How does a small helical protein grip an exposed, mostly greasy surface? This site offers isoleucine, phenylalanine and proline side chains on strands and loops, mixed with glutamates and polar backbone groups. A binder has to shield the nonpolar parts from water while leaving the polar ones with water or another partner.

The target is an MD-2-related lipid-recognition domain-containing protein from Decapoda: MRGFFLVLLCWAAADASTLFQDCGSVGSDVELNVEGCTMPPCQLKRGEVVDVNFKFTSSKDSTGLEIEALANIGGIEFPWVGIDTNGCHYTSCPISAGSHVDWTLPVEILNEYPAISVVVTFKLVDDSGSSQACALLPATII

Our starting design is a three-helix minibinder of 64 residues: DMAAELRYAVYEVIDSLSKRYPKSKRMRRLKRRLESELEGNKNYSEEEFRDFLRELRDFVIANQ

A model of the two together, with the target as the first chain:
């Protein structure tokens, strides 16, 4: 019965996380939590603001962190507009190698967005151009 | 059909943006182009549609 208790603790922690596909994170222990979403496709309602949280352990020292959010529509990547790409506004910079980074961005789902299903790519890019966290997330805009 | 569904969704976005930016020649041109396809007056290839999406993306970047 020893492992049963540990499994329950892991399950409770994962209940707050959003399932995603890694796309080449160089940081470790990457967790994503999109407000209101555990199992993709995430339902993103137009006219609302959705908090997107990332947690990761940084693999290197970095003076900054850049946020990229992209949606693939018809083979063309569209930027998720209206977001602040300076991640240092949402976590303390500089970031140290081995440090735990906990970062939250409010993302507005614009009324102008098409009501379609897309895959969203979230990247947190360090000062060397590496993606410390990279997540692919299926979403439906409603 | 997914491709047709996408084209209609993109038309609605163009229509909304044309109202928000009534003096934009790019938006008026994009709107006319999609209307012609939806009305059956022209059949645009997949690559022509992707070029259209690239123009829309560039407009979004420039105006956000």
């Amino acid at each position: 019965m020893r492992g049963f208790f540990l499994v329950l603790l892991c399950w409770a922690a994962a209940d707050a996380s959003t399932l995603f596909q890694d796309c080449g994170s160089v940081g470790s222990d990457v967790e994503l939590n999109v407000e209101g979403c555990t199992m993709p496709p995430c339902q993103l309602k137009r006219g609302e603001v959705v908090d997107v949280n990332f947690k990761f352990t940084s693999s290197k020292d970095s003076t900054g962190l850049e946020i990229e959010a992209l949606a693939n529509i018809g083979g063309i990547e569209f930027p998720w507009v209206g977001i602040d790409t300076n991640g240092c506004h949402y976590t303390s910079c500089p970031i140290s190698a081995g440090s735990h980074v906990d970062w939250t961005l409010p993302v507005e789902i614009l009324n102008e967005y098409p009501a379609i299903s897309v895959v969203v790519t979230f990247k947190l890019v360090d000062d060397s151009g590496s993606s410390q966290a990279c997540a692919l997330l299926p979403a439906t805009i409603i | 059909d997914m491709a047709a569904e996408l084209r209609y969704a993109v038309y609605e976005v163009i229509d909304s943006l044309s109202k928000r930016y009534p003096k934009s020649k790019r938006m008026r041109r994009l709107k006319r182009r999609l209307e012609s396809e939806l009305e059956g007056n022209k059949n645009y290839s997949e690559e022509e549609f992707r070029d259209f999406l690239r123009e829309l993306r560039d407009f979004v970047i420039a105006n956000q």

Every structure here is computed, and every verdict on binding is inferred from those models, with nothing measured. Each round mutates the best design so far, which we call the parent.

## Round 1: Phe52Met

Q: The binder's Phe52, on helix 3, has no steady contact with the target. Might Phe52Met be expected to bind more poorly?

A: No; it is predicted to bind better, and it becomes the parent. Met52 makes no steady contact either, so the interface does not explain the gain.

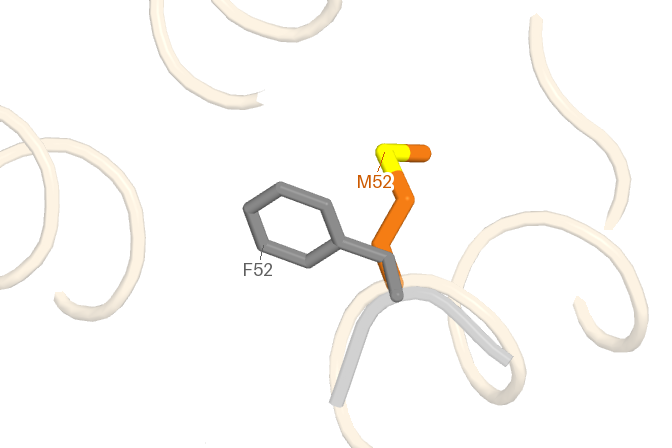
Phe52Met, with no target residue near enough to draw; close-ups show old side chains in gray, new ones in orange and target residues in blue. Only one of the repeated predictions is pictured each time, with dashes for its possible hydrogen bonds; some don't hold up in repeat predictions, and the text doesn't count them.

## Round 2: Leu6Ala/Arg57Asn

Q: Leu6, on helix 1, grazes the target's Ile73, Gly74 and Ile116, while Arg57, on helix 3, lies against its Ile76 and Phe78. Will Leu6Ala/Arg57Asn let the binder engage more strongly?

A: No, far less strongly by prediction, and the parent stays. No reliable bound arrangement emerges. Both shorter side chains probably give up nonpolar surface, but we cannot apportion the blame.

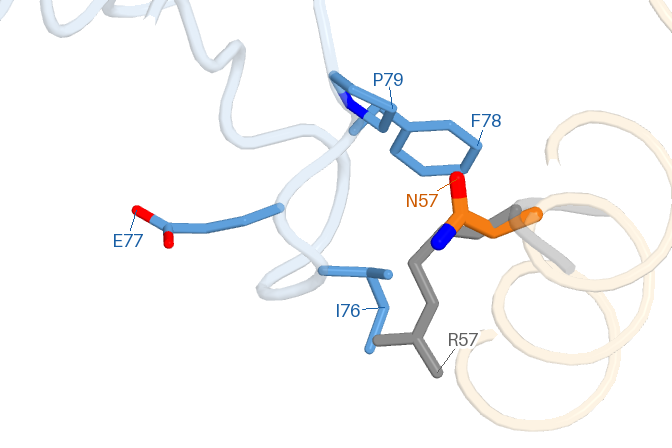
Arg57Asn, laid onto the parent's pose, beside target Ile76, Glu77, Phe78 and Pro79.

## Round 3: Leu53Met/Gln64Leu

Q: Leu53, on helix 3, rests against target Gly74, Ile76 and Phe78, and the binder's terminal Gln64 brushes target Pro79. What would you expect Leu53Met/Gln64Leu to do to binding?

A: Weaken it, the models say, so we keep the parent. Leu64 reaches target Val81, but Met53 holds only Gly74 and Ile76, and the binder's Arg50 loses its packing against Ile76. These losses may outweigh the new contact.

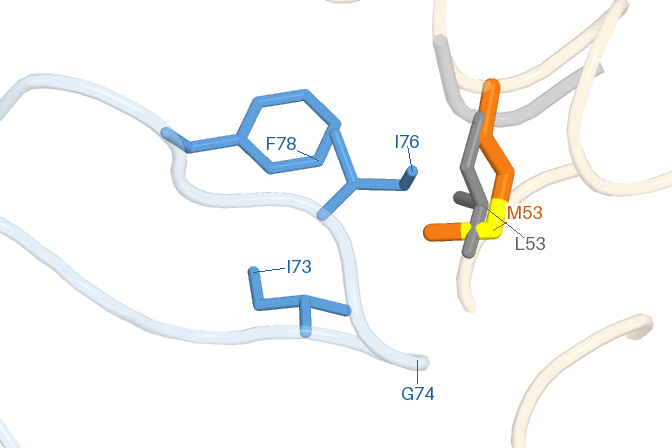
Leu53Met among target Ile73, Gly74, Ile76 and Phe78.

## Round 4: Arg50Asn

Q: Arg50, on helix 3, hydrogen-bonds to the backbone of target Gly74 and leans on Ile76. How does Arg50Asn fare against the parent?

A: It fares far worse in prediction and is dropped. The model cannot place it with confidence. Asparagine can form hydrogen bonds, but it is probably too short to reach across here.

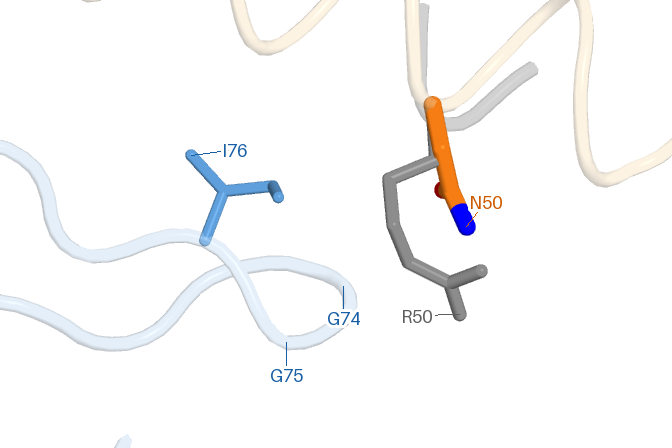
Arg50Asn beside target Gly74, Gly75 and Ile76.

## Round 5: Leu6Ile/Leu53Ile

Q: The binder's Leu6 skims target Ile73, Gly74 and Ile116, and its Leu53 covers Gly74, Ile76 and Phe78. Is Leu6Ile/Leu53Ile worth synthesizing for tighter binding?

A: No; predicted binding is far worse, with no convincing complex, and the parent stands. Isoleucine matches leucine in size but branches nearer the backbone, which may spoil the fit or the helix at either position.

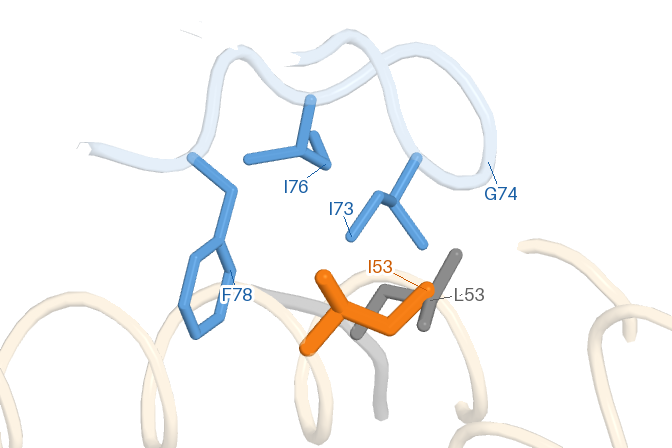
Leu53Ile with target Ile73, Gly74, Ile76 and Phe78.

## Round 6: Val13Arg/Ile61Tyr

Q: Val13, on helix 1, meets target Pro114, and Ile61, on helix 3, meets target Pro79. Might Val13Arg/Ile61Tyr be expected to bind more poorly?

A: Yes, much poorer binding is expected, so neither mutation is kept. The binder finds no dependable placement. Compact nonpolar side chains suit proline rings, and either larger replacement could crowd the interface.

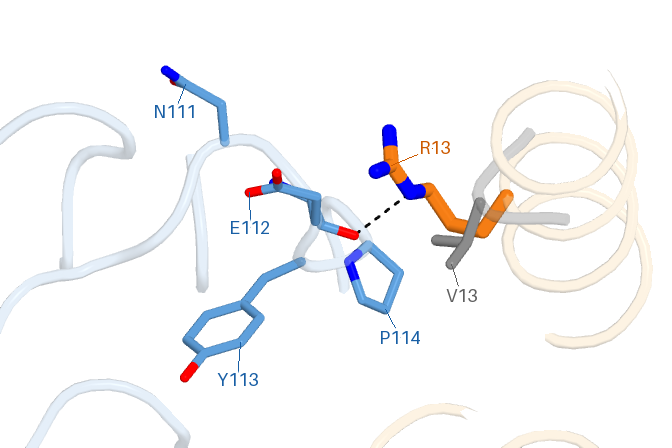
Val13Arg near target Asn111, Glu112, Tyr113 and Pro114.

## Round 7: Arg50Lys

Q: Recall that the binder's Arg50 bonds to the target backbone at Gly74 and lies along Ile76. Will Arg50Lys let the binder engage more strongly?

A: No, about as strongly in the models, and the parent keeps arginine. Lys50 makes only glancing contact with Gly74 and Ile76. That suggests a long, positive side chain matters more than this particular hydrogen bond.

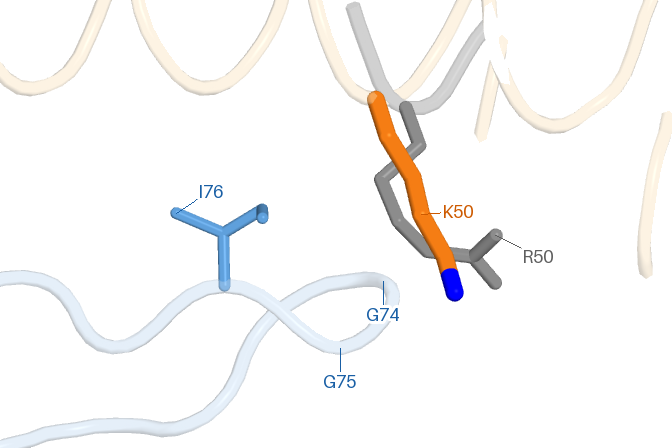
Arg50Lys next to target Gly74, Gly75 and Ile76.

## Round 8: Leu53Asn

Q: The binder's Leu53 sits against target Gly74, Ile76 and Phe78. What, if anything, should Leu53Asn do to binding?

A: Weaken it greatly, by prediction, so leucine stays. No trustworthy pose is found. Burying an amide against hydrocarbon strips away its water without supplying new hydrogen bonds, which is the likely cost here.

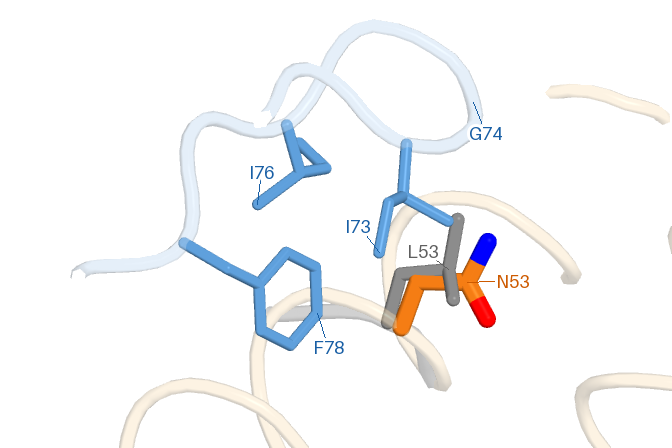
Leu53Asn, laid onto the parent's pose, with target Ile73, Gly74, Ile76 and Phe78.

## Round 9: Arg57Ile

Q: The binder's Arg57 stretches across target Ile76 and Phe78. How does Arg57Ile compare with the parent?

A: It is predicted to fare worse and is set aside. The binder docks differently, with Ile57 against target Ile73 and Pro114. Arginine's long stem may support the original arrangement in a way that a shorter, greasier side chain cannot.

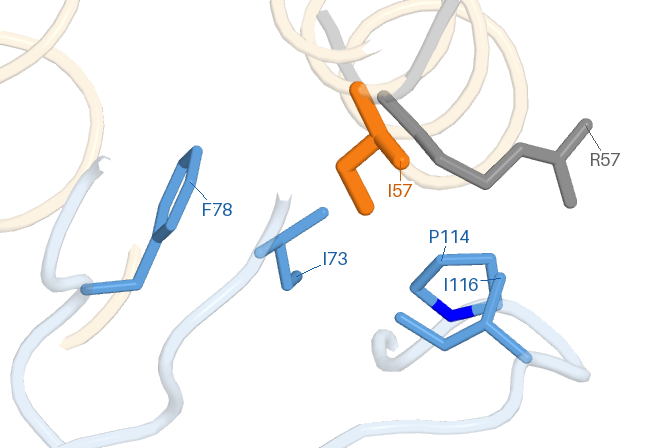
Arg57Ile, with the old binder laid onto the new pose, near target Ile73, Phe78, Pro114 and Ile116.

## Round 10: Arg50Ile

Q: The binder's Arg50 has both a polar partner on the target, the Gly74 backbone, and a nonpolar one, Ile76. Is Arg50Ile worth making for tighter binding?

A: No, it is expected to bind far worse, and the parent is unchanged. Its placement is too uncertain to read contacts from. Isoleucine presumably lacks the reach, flexibility or polar tip that suits this position.

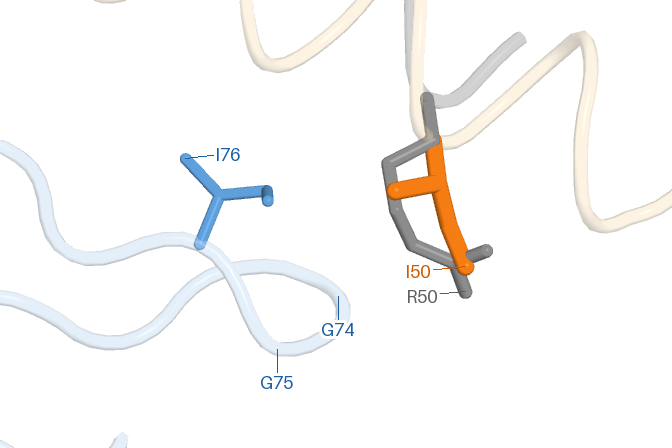
Arg50Ile alongside target Gly74, Gly75 and Ile76.

## Round 11: Ser36Ala

Q: Ser36, on the binder's helix 2, makes no lasting contact with the target. Might Ser36Ala bind more poorly?

A: No; computed binding is similar, and we retain serine. Ala36 also stays out of the interface. Alanine generally favors helices, but no benefit shows here.

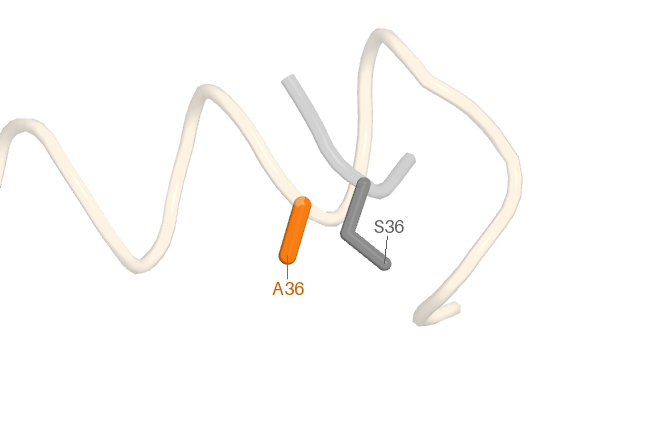
Ser36Ala, with no target residue close enough to draw.

## Round 12: Leu53Phe/Gln64Tyr

Q: The binder's Leu53 fits against target Gly74, Ile76 and Phe78, while its Gln64 just reaches Pro79. Will Leu53Phe/Gln64Tyr engage the target more strongly?

A: No, far less strongly in prediction, so the parent remains. There is no credible complex to inspect. A rigid ring may not fit leucine's space, though the tyrosine could also contribute.

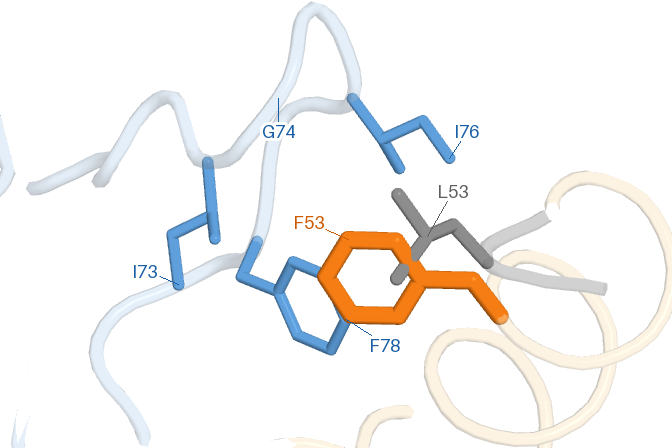
Leu53Phe amid target Ile73, Gly74, Ile76 and Phe78.

## Round 13: Arg54Phe

Q: Arg54, on the binder's helix 3, presses against target Ile76. What would you expect Arg54Phe to do to binding?

A: The prediction is a large weakening, with no well-defined pose, and arginine stays. Its stem can cover Ile76 while its charged tip remains in water, a dual role that phenylalanine probably cannot fill.

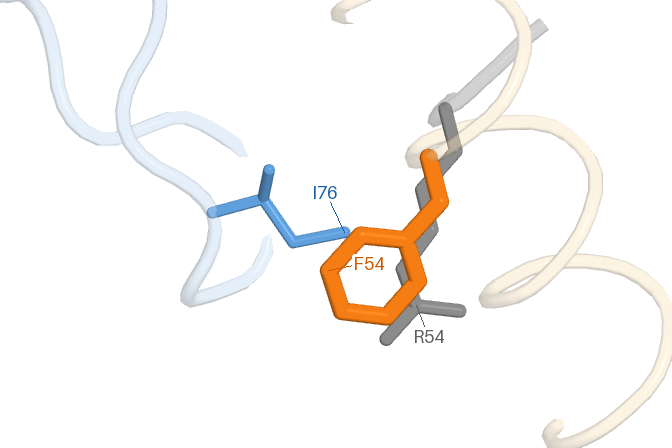
Arg54Phe beside target Ile76.

## Round 14: Leu53Tyr

Q: Consider the binder's Leu53 again, in contact with target Gly74, Ile76 and Phe78. How does Leu53Tyr fare against the parent?

A: Far worse, according to the models, and it is discarded. No docking is reliable. Because this mutation comes alone, it supports the inference that an aromatic ring is the wrong shape here, although tyrosine's hydroxyl may add a cost.

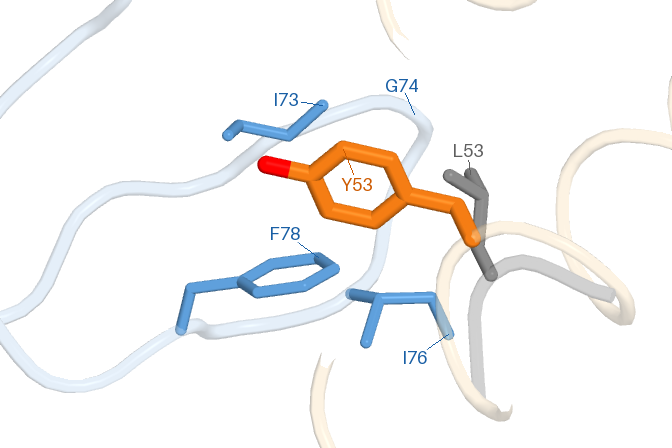
Leu53Tyr, laid onto the parent's pose, beside target Ile73, Gly74, Ile76 and Phe78.

## Round 15: Arg50Glu

Q: The binder's Arg50 donates a hydrogen bond to target Gly74 and flanks Ile76. Is Arg50Glu worth synthesizing for a tighter complex?

A: No, it is predicted to bind worse, so we stay with the parent. Glu50 only grazes those residues. Its length may explain why it does less harm than asparagine or isoleucine, while its negative charge probably suits backbone carbonyls less well than lysine's positive one.

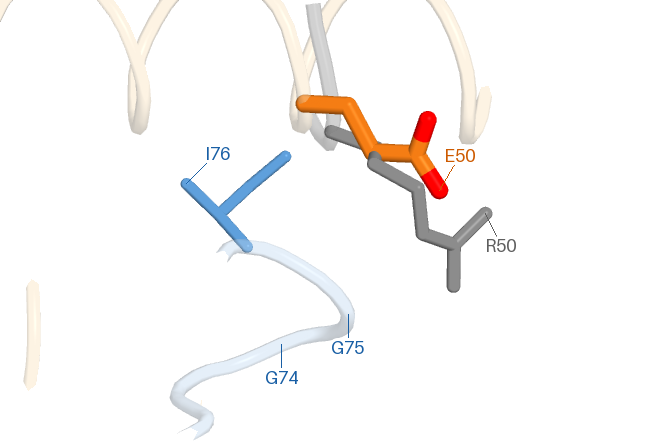
Arg50Glu near target Gly74, Gly75 and Ile76.

## Round 16: Ala9Gly/Ile61Glu

Q: Ala9, on helix 1, lightly contacts target Pro114 and Ile116, and the binder's Ile61 rests on target Pro79. Might Ala9Gly/Ile61Glu bind more poorly?

A: Yes, poorer binding is expected, and the parent holds. Both positions keep their partners, so the contacts do not explain the loss. Glycine may loosen the helix, or glutamate may be a poorer neighbor for proline.

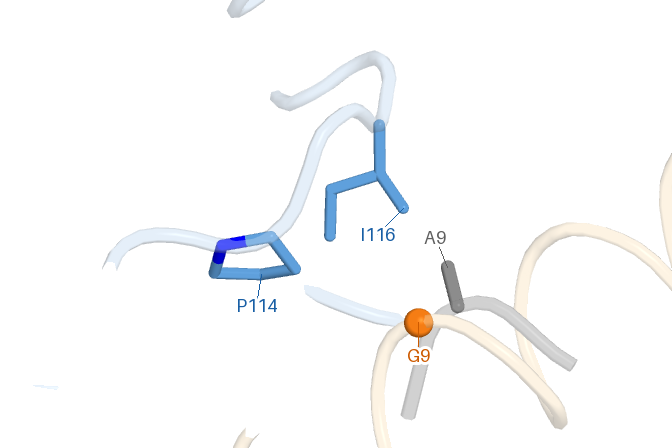
Ala9Gly with target Pro114 and Ile116.

## Round 17: Ala9Glu/Arg20Tyr

Q: On the binder's helix 1, Ala9 brushes target Pro114 and Ile116, and Arg20 forms a salt bridge with target Glu112. Will Ala9Glu/Arg20Tyr let the binder engage more strongly?

A: Yes, far more strongly by prediction, and both mutations join Met52 in the parent. Glu9 lies against target Ile73, and Tyr20 against Val81, Leu110 and Glu112. The binder's Leu6 now settles on target Gly74, while its Tyr8 hydrogen-bonds to the Ala115 backbone and meets Ile116. Binder Val13 and Arg50 lose their packing against Pro114 and Ile76, respectively.

Broader engagement of helix 1 probably more than repays the lost salt bridge, but neither mutation can be credited alone.

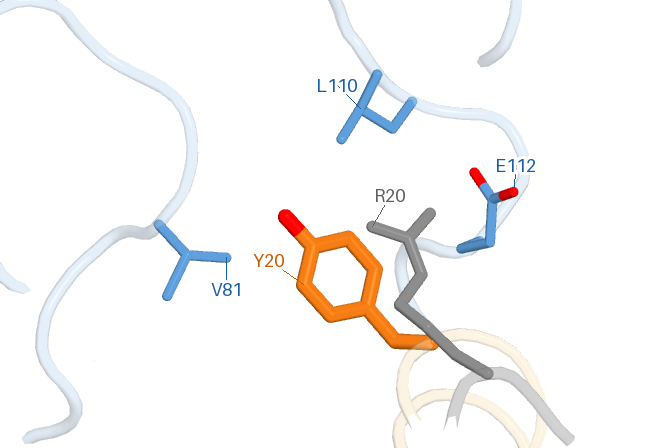
Arg20Tyr, with the old binder laid onto the new pose, beside target Val81, Leu110 and Glu112.

## Round 18: Gly40Ala

Q: Gly40, on the binder's helix 2, has no steady partner on the target. What, if anything, should Gly40Ala do to binding?

A: Strengthen it, the models predict, and it is carried forward. Ala40 gains no steady contact, and binder Leu53 loses its packing against target Gly74, so the contacts offer no explanation. Replacing a flexible glycine may steady the helix.

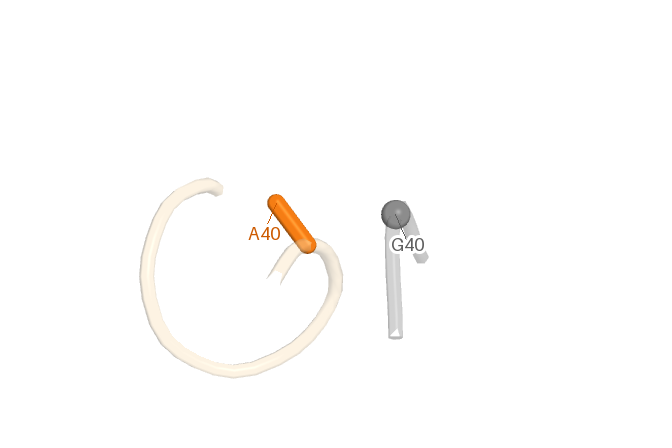
Gly40Ala, with the old binder laid onto the new pose and no target residue near enough to draw.

## What this target wants

The best design carries Ala9Glu/Arg20Tyr/Gly40Ala/Phe52Met, has a confidently modelled interface, and is predicted to bind far better than the start: DMAAELRYEVYEVIDSLSKYYPKSKRMRRLKRRLESELEANKNYSEEEFRDMLRELRDFVIANQ

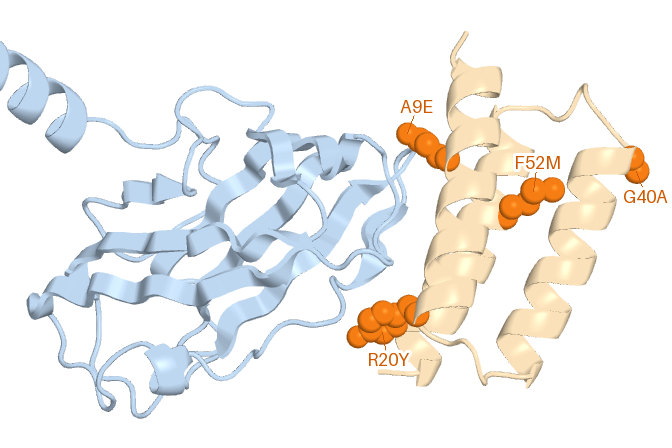
The final complex, with the target pale blue, the binder pale orange and side chains that differ from the start as orange spheres.

The predictions favor a binder whose helix 3 covers the target's Ile76, Phe78 and Pro79. At binder position 53 they prefer leucine, since every variant replacing it does worse. They favor long side chains around it: arginine at 54 and 57, and arginine or lysine at 50, near the target's Gly74 backbone. The binder's nonpolar Leu56, Val60 and Ile61 extend this face, with Gln64 at its end.

On helix 1, they favor Glu9 and Tyr20 as a pair, with the ring against target Val81, Leu110 and Glu112. In that arrangement, binder Val13 meets target Ile73 and Phe78, binder Tyr8 and Glu12 hydrogen-bond to the target backbone at Ala115, and Ser16 does so at Glu112. Outside the interface, they prefer Met52 and Ala40, possibly for the binder's own fold.

The predictions argue against asparagine or an aromatic ring at binder position 53, short or acidic side chains at 50, and enlarging 13 and 61 together. They also discourage trading the interface arginines of helix 3 for hydrophobic residues: even on this greasy site, reach and shape appear to count for more than added greasiness.